Editing a nanobody against an ASCH domain protein

The target is an ASCH domain-containing protein from Methanomicrobiales: MVAEKKPVLLFTTYKFRSGTNLSVRRGIRWASRLDTGDTIMVQPREGGEQQKALVTGLKVKRFRDIREQELSVEHDPQCHTWNGLFSTMKKLFDDFDETEIVTMIFFTVEGD

The starting binder is a nanobody of 124 residues: QVQLQESGGGLVQAGGSLRLSCAASGRTFGISAMGWFRQAPGKEREFVATVKMRSGTTVYADFVKGRFTLSRDNAKNMVYLQMNSLKPEDTAVYYCGALQDLRGANPEYDYMYWGQGTQVTVSS

Co-folded model of the target and the binder:
Amino acid sequence: MVAEKKPVLLFTTYKFRSGTNLSVRRGIRWASRLDTGDTIMVQPREGGEQQKALVTGLKVKRFRDIREQELSVEHDPQCHTWNGLFSTMKKLFDDFDETEIVTMIFFTVEGD
Amino acid sequence: QVQLQESGGGLVQAGGSLRLSCAASGRTFGISAMGWFRQAPGKEREFVATVKMRSGTTVYADFVKGRFTLSRDNAKNMVYLQMNSLKPEDTAVYYCGALQDLRGANPEYDYMYWGQGTQVTVSS
Repeated sequence: MVAEKKPVLLFTTYKFRSGTNLSVRRGIRWASRLDTGDTIMVQPREGGEQQKALVTGLKVKRFRDIREQELSVEHDPQCHTWNGLFSTMKKLFDDFDETEIVTMIFFTVEGD
Repeated sequence: QVQLQESGGGLVQAGGSLRLSCAASGRTFGISAMGWFRQAPGKEREFVATVKMRSGTTVYADFVKGRFTLSRDNAKNMVYLQMNSLKPEDTAVYYCGALQDLRGANPEYDYMYWGQGTQVTVSS
């Protein structure tokens, strides 16, 4: 049996909320591949077991246009503020800029 | 290896309509999505819309507010942006973009191609 290849969201901080989670990704590639209702996998960036997740929403906007209210469901508590999320993105990407287009991926993790 | 050719730009009065076209040619196997960005002088590039070539599912920027409709002709590797109720603030160079999936599951590594752009000017 050939296993279907599902997209895998990789996480540096592998911790999820009960219910809806949010992850913010640079660019439009995830928005161009995913649909609301899709099943995807989530996994630690260093490797390990994958978990199933359901995509519950997608938004595309400039990073600077993200409203702090939207971040209350960010999976990483350090990213519940705009500045916390920006700092995290800068740590991951030296060249990250607040005018960049980002994809906001809303999801729920199966078995939580 | 993929070439994108935009057409359909031009000058139009406010309230008018234009239809932009983009054709992909070359080594087009694996193109999974196509779409449009725009850039006005002195401004950062903006996302406008993208469509998944197999499913036809679209994502629009919030500012579109139903004024633009993105459609595709998968057989011809073409996309069309129907722009209605045009406003002077829609004036920009519109760039076609395409994502090519050469490596499999994760989209973060999809290769991105850009067209040369087509000018849209909306006069008041």

The site centers on the target's helix from Arg29 to Arg33, flanked by Ile28, Leu34 and Asp35. The binder's CDR3 loop meets the helix's arginines and Trp30, CDR2 reaches Asp35, and framework phenylalanines cover Ile28, Val60 and Ile101. Numbering is sequential along each chain, with no antibody scheme, and edited residues are always the binder's. Nothing here comes from an assay, as a model predicts every structure and every effect on binding. Each mutant is made from the best design so far and compared with it.

Ala33 in CDR1 rests against the target's Ser32. How is predicted binding affected by Ala33 to Leu? Very negatively, and the mutant has no reliable pose. The space against the helix probably fits a methyl group but not a branched side chain. Ala33 stays.

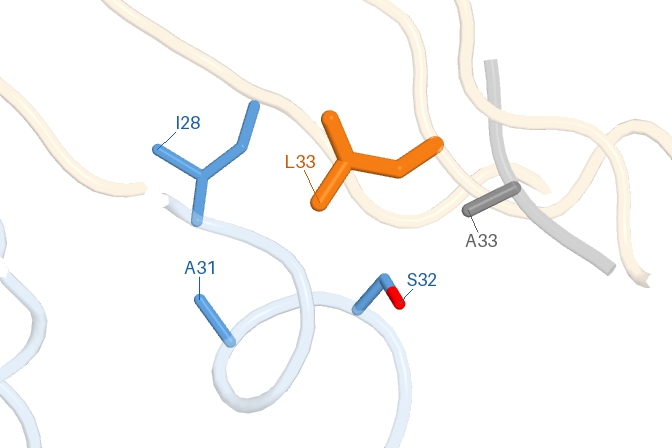
Ala33 to Leu near the target's Ile28, Ala31 and Ser32, with the old side chain gray, the new one orange and target residues blue. The close-ups each come from a single predicted structure, whose polar contacts are dashed; some don't hold up in repeat predictions, and the text doesn't count them.

Pro107 in CDR3 lies against the target's Arg29, Trp30 and Arg33. Does Pro107 to Glu weaken the modelled interaction? Yes, greatly, and the model cannot place the binder with confidence. An acid might seem suited to two arginines, but proline's ring likely matters more, covering the tryptophan and holding the loop in shape.

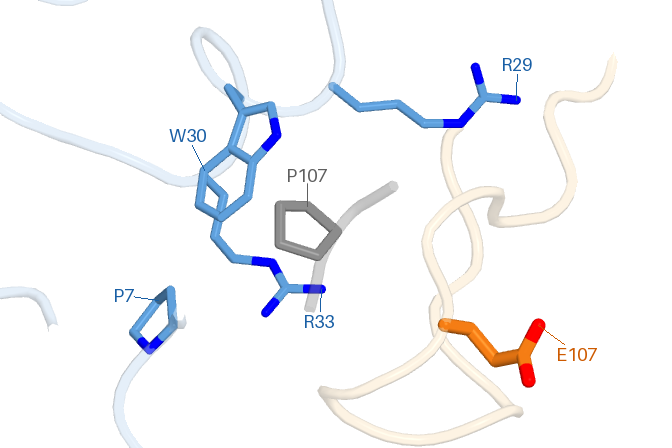
Pro107 to Glu, laid onto the earlier design's pose, with the target's Pro7, Arg29, Trp30 and Arg33.

Thr57 in CDR2 touches the target's Asp35. Is the Thr57 to Asn mutant expected to keep, gain or lose binding? It is likely to gain. Asn57 keeps the contact and adds a hydrogen bond to Asp35, probably because its amide reaches farther than threonine's hydroxyl. Although the binder's Glu44 and Lys52 give up some packing, this becomes the best design so far.

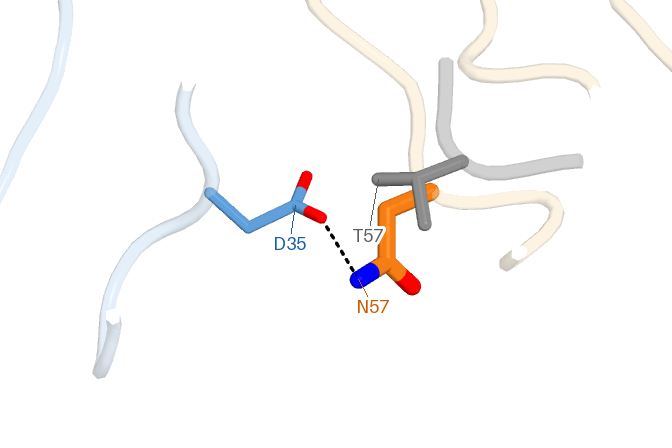
Thr57 to Asn beside the target's Asp35.

With Asn57 in place, Pro107 still sits on the target's Arg29, Trp30 and Arg33. Is Pro107 to Glu now positive, negative or null for predicted affinity? Strongly negative, again without a dependable pose. A hydrogen bond in CDR2 apparently cannot make up for what the proline provides in CDR3.

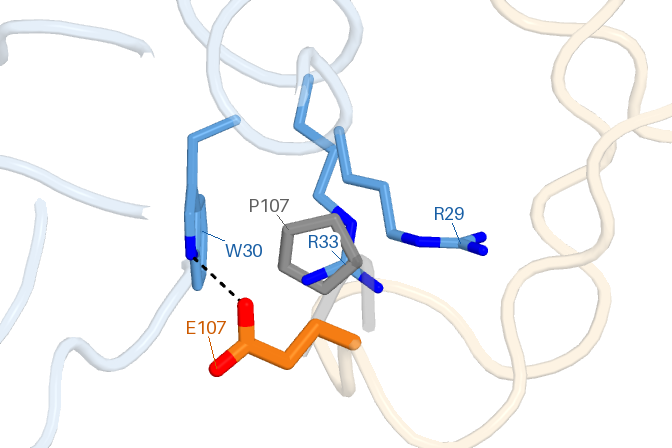
Pro107 to Glu near the target's Arg29, Trp30 and Arg33.

Arg103 in CDR3 has no steady contact with the target, while Pro107 lies on the helix. Do Arg103 to Tyr and Pro107 to Asp together improve computed affinity? No, it drops steeply, and no convincing pose emerges. The edits cannot be separated, though the result fits the earlier losses with an acid at position 107.

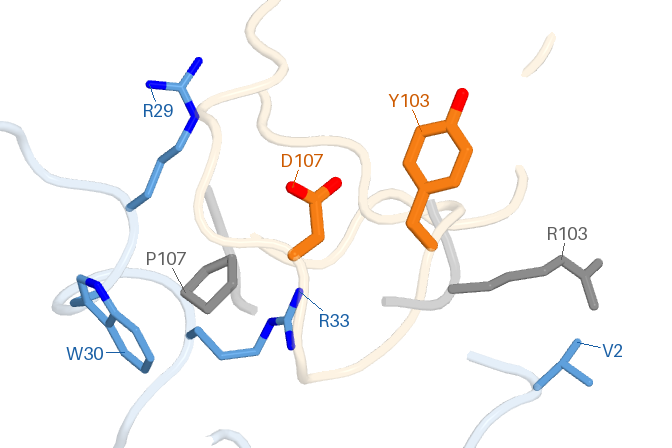
Pro107 to Asp and Arg103 to Tyr, laid onto the earlier design's pose, with the target's Val2, Arg29, Trp30 and Arg33.

Tyr109, also in CDR3, makes no lasting contact with the target. Is the Tyr109 to Asp mutant likely to gain or lose affinity? Likely neither, as predicted affinity holds. Asp109 finds no partner either, and the binder's Lys52 merely regains a touch on the target's Leu34. A position away from the target seems to tolerate even this sharp chemical change. The edit is not kept.

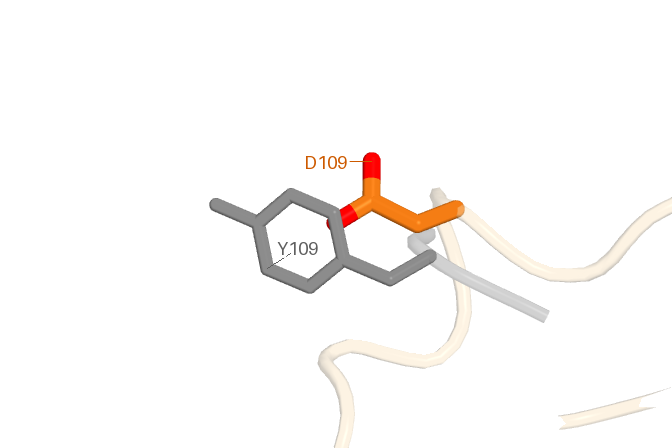
Tyr109 to Asp, with no target residue close enough to draw.

Leu99 in CDR3 leans on the target's Arg29. What does Leu99 to Asp do to modelled binding? It weakens it. Asp99 does form a salt bridge with Arg29, but the pose shifts. Some contacts appear, while the binder's Phe47 leaves the target's Ile101 and its Thr50 loses a hydrogen bond to the target's Ser32. Leucine's nonpolar bulk may seat the binder better than a charge pair does.

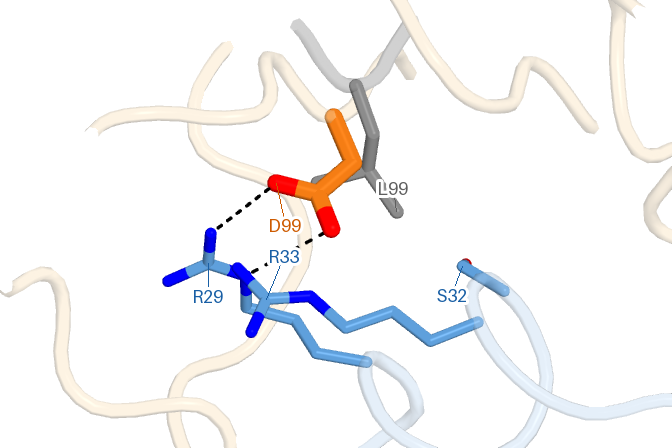
Leu99 to Asp with the target's Arg29, Ser32 and Arg33.

Starting again from Leu99 on the target's Arg29 and the unpartnered Arg103, do Leu99 to Asp and Arg103 to Ser together weaken the predicted interaction? Yes, by a large margin. Asp99 bridges to both Arg29 and Arg33 of the target, and Ser103 has no steady contact. The binder's Thr50 and Ala105 lose hydrogen bonds to the helix. The drop exceeds that with Asp99 alone, so Arg103 may help indirectly, at least in this combination.

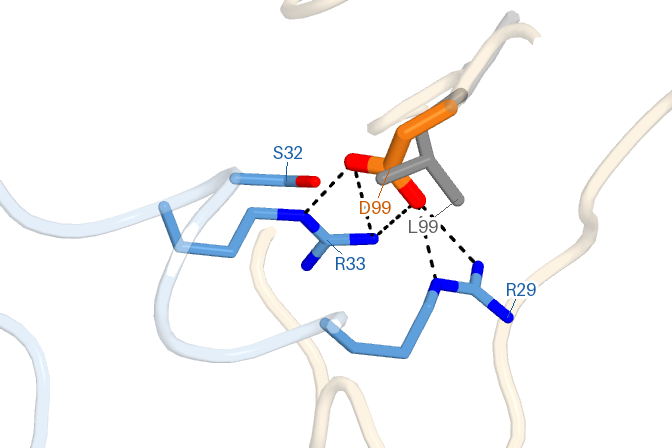
Leu99 to Asp, from the double mutant, with the target's Arg29, Ser32 and Arg33.

Met112, late in CDR3, packs against the target's Ile28. Should we expect Met112 to Glu to keep, gain or lose binding? It is predicted to lose a great deal, and its pose is uncertain. The binder's Phe37 and Phe47 also surround Ile28, so the edit probably forces a charge into a hydrophobic cluster.

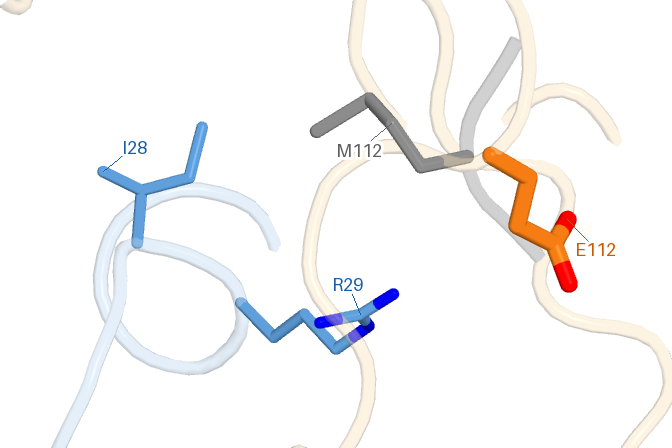
Met112 to Glu, laid onto the earlier design's pose, with the target's Ile28 and Arg29.

Asn106 in CDR3 only grazes the target's Val8, Trp30 and Arg33. How would you rate Asn106 to Tyr for predicted affinity? Positive, most likely. Tyr106 settles on the target's Val8 and Leu10, nonpolar strand residues that should suit an aromatic ring better than a small amide. Other contacts rearrange, with the binder's Glu44 gaining a backbone hydrogen bond to the target's Arg62 and Ala105 losing one to Arg33. The best design so far now carries Asn57 and Tyr106.

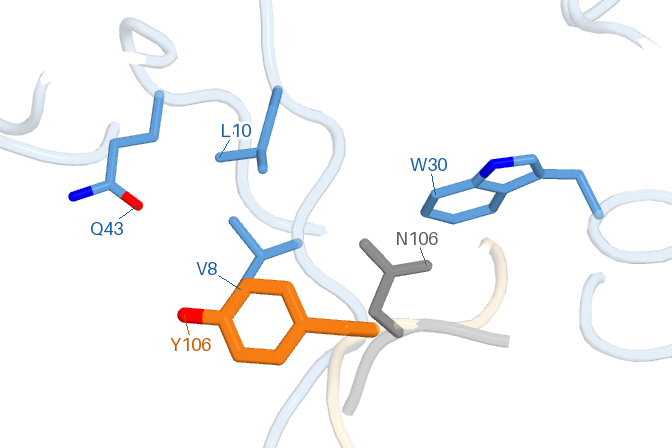
Asn106 to Tyr with the target's Val8, Leu10, Trp30 and Gln43.

In this design's CDR3, Gln100 has no steady target contact and Glu108 forms a salt bridge with the target's Arg45. Do Gln100 to Ser and Glu108 to Asp together improve modelled affinity? No, it falls sharply, leaving no trustworthy pose. Both side chains get shorter, and this mutant alone cannot say which matters.

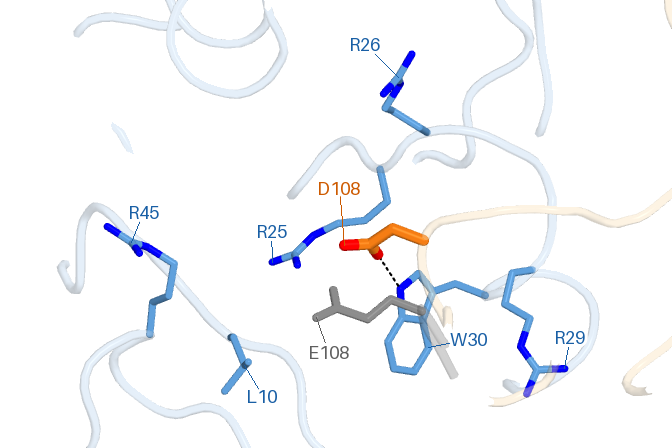
Glu108 to Asp, from the double mutant, near target residues including Arg25, Arg29, Trp30 and Arg45.

Take the unpartnered Gln100 by itself. Is Gln100 to Ser likely to gain or lose affinity? It is predicted to lose, though less than the pair. Ser100 also stays clear of the target, yet the bridge from the binder's Glu108 to the target's Arg45 disappears. Gln100 may support the loop shape that positions Glu108.

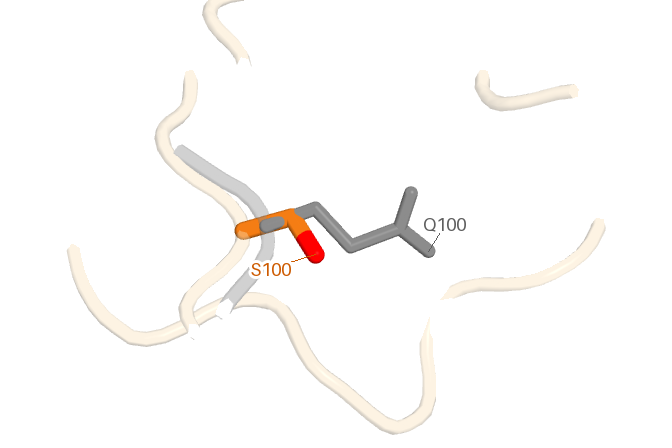
Gln100 to Ser, with no target residue near enough to show.

Now take Glu108, the partner of the target's Arg45. How is computed binding affected by Glu108 to Asp alone? Very negatively, with no reliable pose, so this edit is enough to reproduce the pair's large loss. Aspartate keeps the charge but is one carbon shorter, which suggests that reach is critical here.

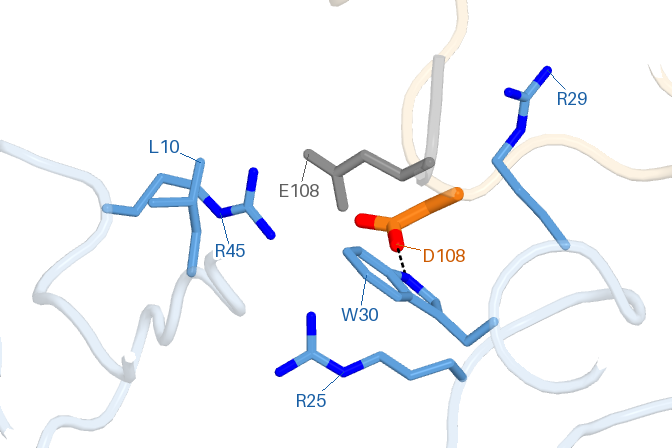
Glu108 to Asp with the target's Leu10, Arg25, Arg29, Trp30 and Arg45.

The binder's Ser32, in CDR1, just brushes the target's Arg33. Does Ser32 to Asn weaken the predicted interaction? No, it is essentially unaffected. Asn32 makes the same faint contact, so one small polar residue seems as good as another at this edge. Serine stays.

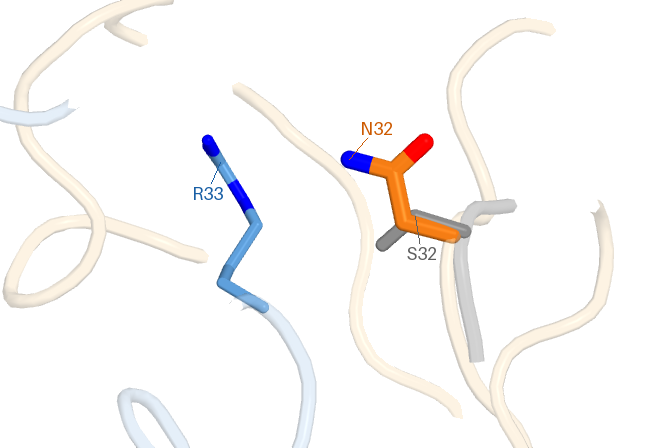
The binder's Ser32 to Asn beside the target's Arg33.

Val59, by CDR2, touches the target's Val60, and Ala105 in CDR3 shares a backbone hydrogen bond with the target's Val8. With Val59 to Phe and Ala105 to Asn, is binding expected to hold, rise or fall? It is likely to rise. Phe59 spreads across the target's Leu58, Lys59 and Val60, while Asn105 keeps the backbone bond and adds contact with the target's Lys5. Either added contact could explain the gain, and both edits join the best design so far.

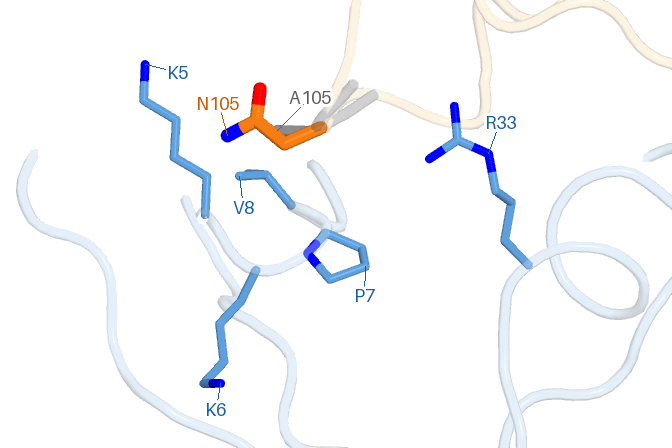
Ala105 to Asn, from the double mutant, with the target's Lys5, Lys6, Pro7, Val8 and Arg33.

The binder's Ser32 still makes only glancing contact with the target's Arg33. Is Ser32 to Trp positive, negative or null for modelled affinity? Negative, most likely. Trp32 packs on the target's Ser32 and Arg33, but the binder's Asp110 loses packing on the target's Arg29, as does Glu44 on Thr99. Since asparagine is tolerated, the large ring may be nudging the binder out of its fit.

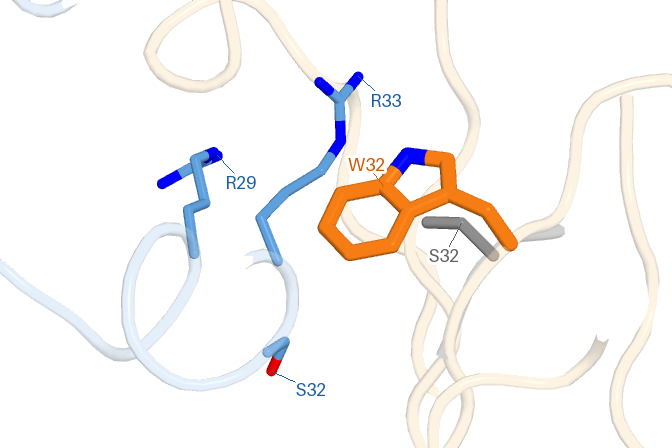
The binder's Ser32 to Trp with the target's Arg29, Ser32 and Arg33.

Phe59 covers the target's Leu58, Lys59 and Val60, and Pro107 now contacts its Pro7, Trp30 and Arg33. Do Phe59 to Val and Pro107 to Gly together improve predicted affinity? No, it plunges, and the model finds no settled pose. Earlier designs dock with Val59, so suspicion falls on glycine, which removes proline's packing and stiffness, but neither edit is isolated.

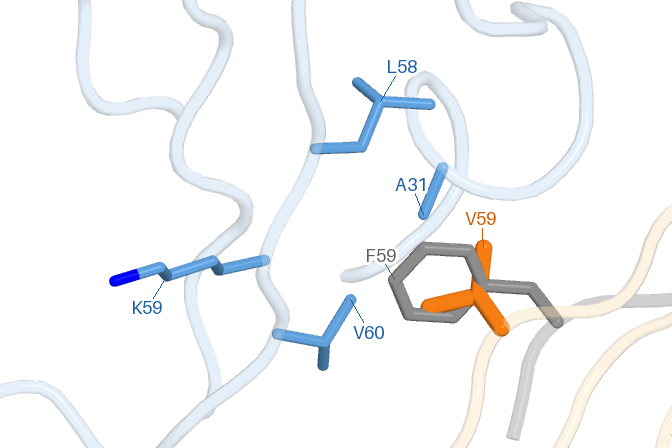
Phe59 to Val, from the double mutant, with the target's Ala31, Leu58, Lys59 and Val60.

Leu99 rests on the target's Arg29. Asp110 in CDR3 packs there too, makes a backbone hydrogen bond to it, and forms a salt bridge with the target's Arg33. Are Leu99 to Val and Asp110 to Gln together likely to gain or lose affinity? A large loss is predicted. Val99 leaves Arg29 and scarcely reaches the target's Ser32, while Gln110 keeps the Arg29 contacts but lacks the salt bridge. The binder's Arg45 also loses a backbone hydrogen bond to the target's Arg62. Shorter reach, lost charge or both may be responsible.

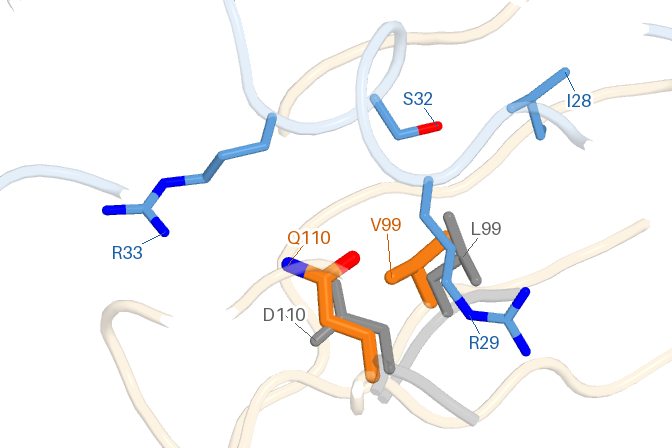
Asp110 to Gln and Leu99 to Val with the target's Ile28, Arg29, Ser32 and Arg33.

The best design overall carries Thr57 to Asn, Val59 to Phe, Ala105 to Asn and Asn106 to Tyr. It is predicted to bind far better than the starting nanobody, with a confidently modelled interface.

Its sequence is: QVQLQESGGGLVQAGGSLRLSCAASGRTFGISAMGWFRQAPGKEREFVATVKMRSGNTFYADFVKGRFTLSRDNAKNMVYLQMNSLKPEDTAVYYCGALQDLRGNYPEYDYMYWGQGTQVTVSS

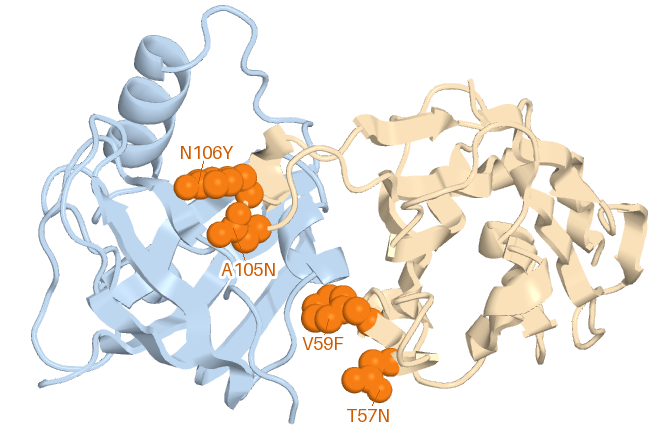
The whole final complex, with the target pale blue, the binder pale orange and the side chains that differ from the start as orange spheres.

The predictions favor a binder that fits closely around the target's helix, with a small Ala33 against the target's Ser32, Leu99 on Arg29, and Pro107 on Trp30 and Arg33. The target's Ile28 wants nonpolar company from the binder's Phe37, Phe47 and Met112. Charges work where they are precisely placed, with the binder's Asp101 and Asp110 on the target's Arg33, a full-length Glu108 on its Arg45, and Lys52 on its Asp35. Gln100 is worth keeping although it has no direct partner.

The predicted gains lie around this core. They favor a hydrogen-bonding Asn57 for the target's Asp35, an aromatic Tyr106 for its Val8 and Leu10, and Phe59 with Asn105, supported only as a pair, for the Leu58 to Val60 strand and Lys5. The predictions argue against bulk at binder positions 32 and 33, shortening Glu108, and acids at 99, 107 or 112. Although this site is rich in arginine, a new salt bridge is not expected to repay the loss of a well-fitted nonpolar side chain.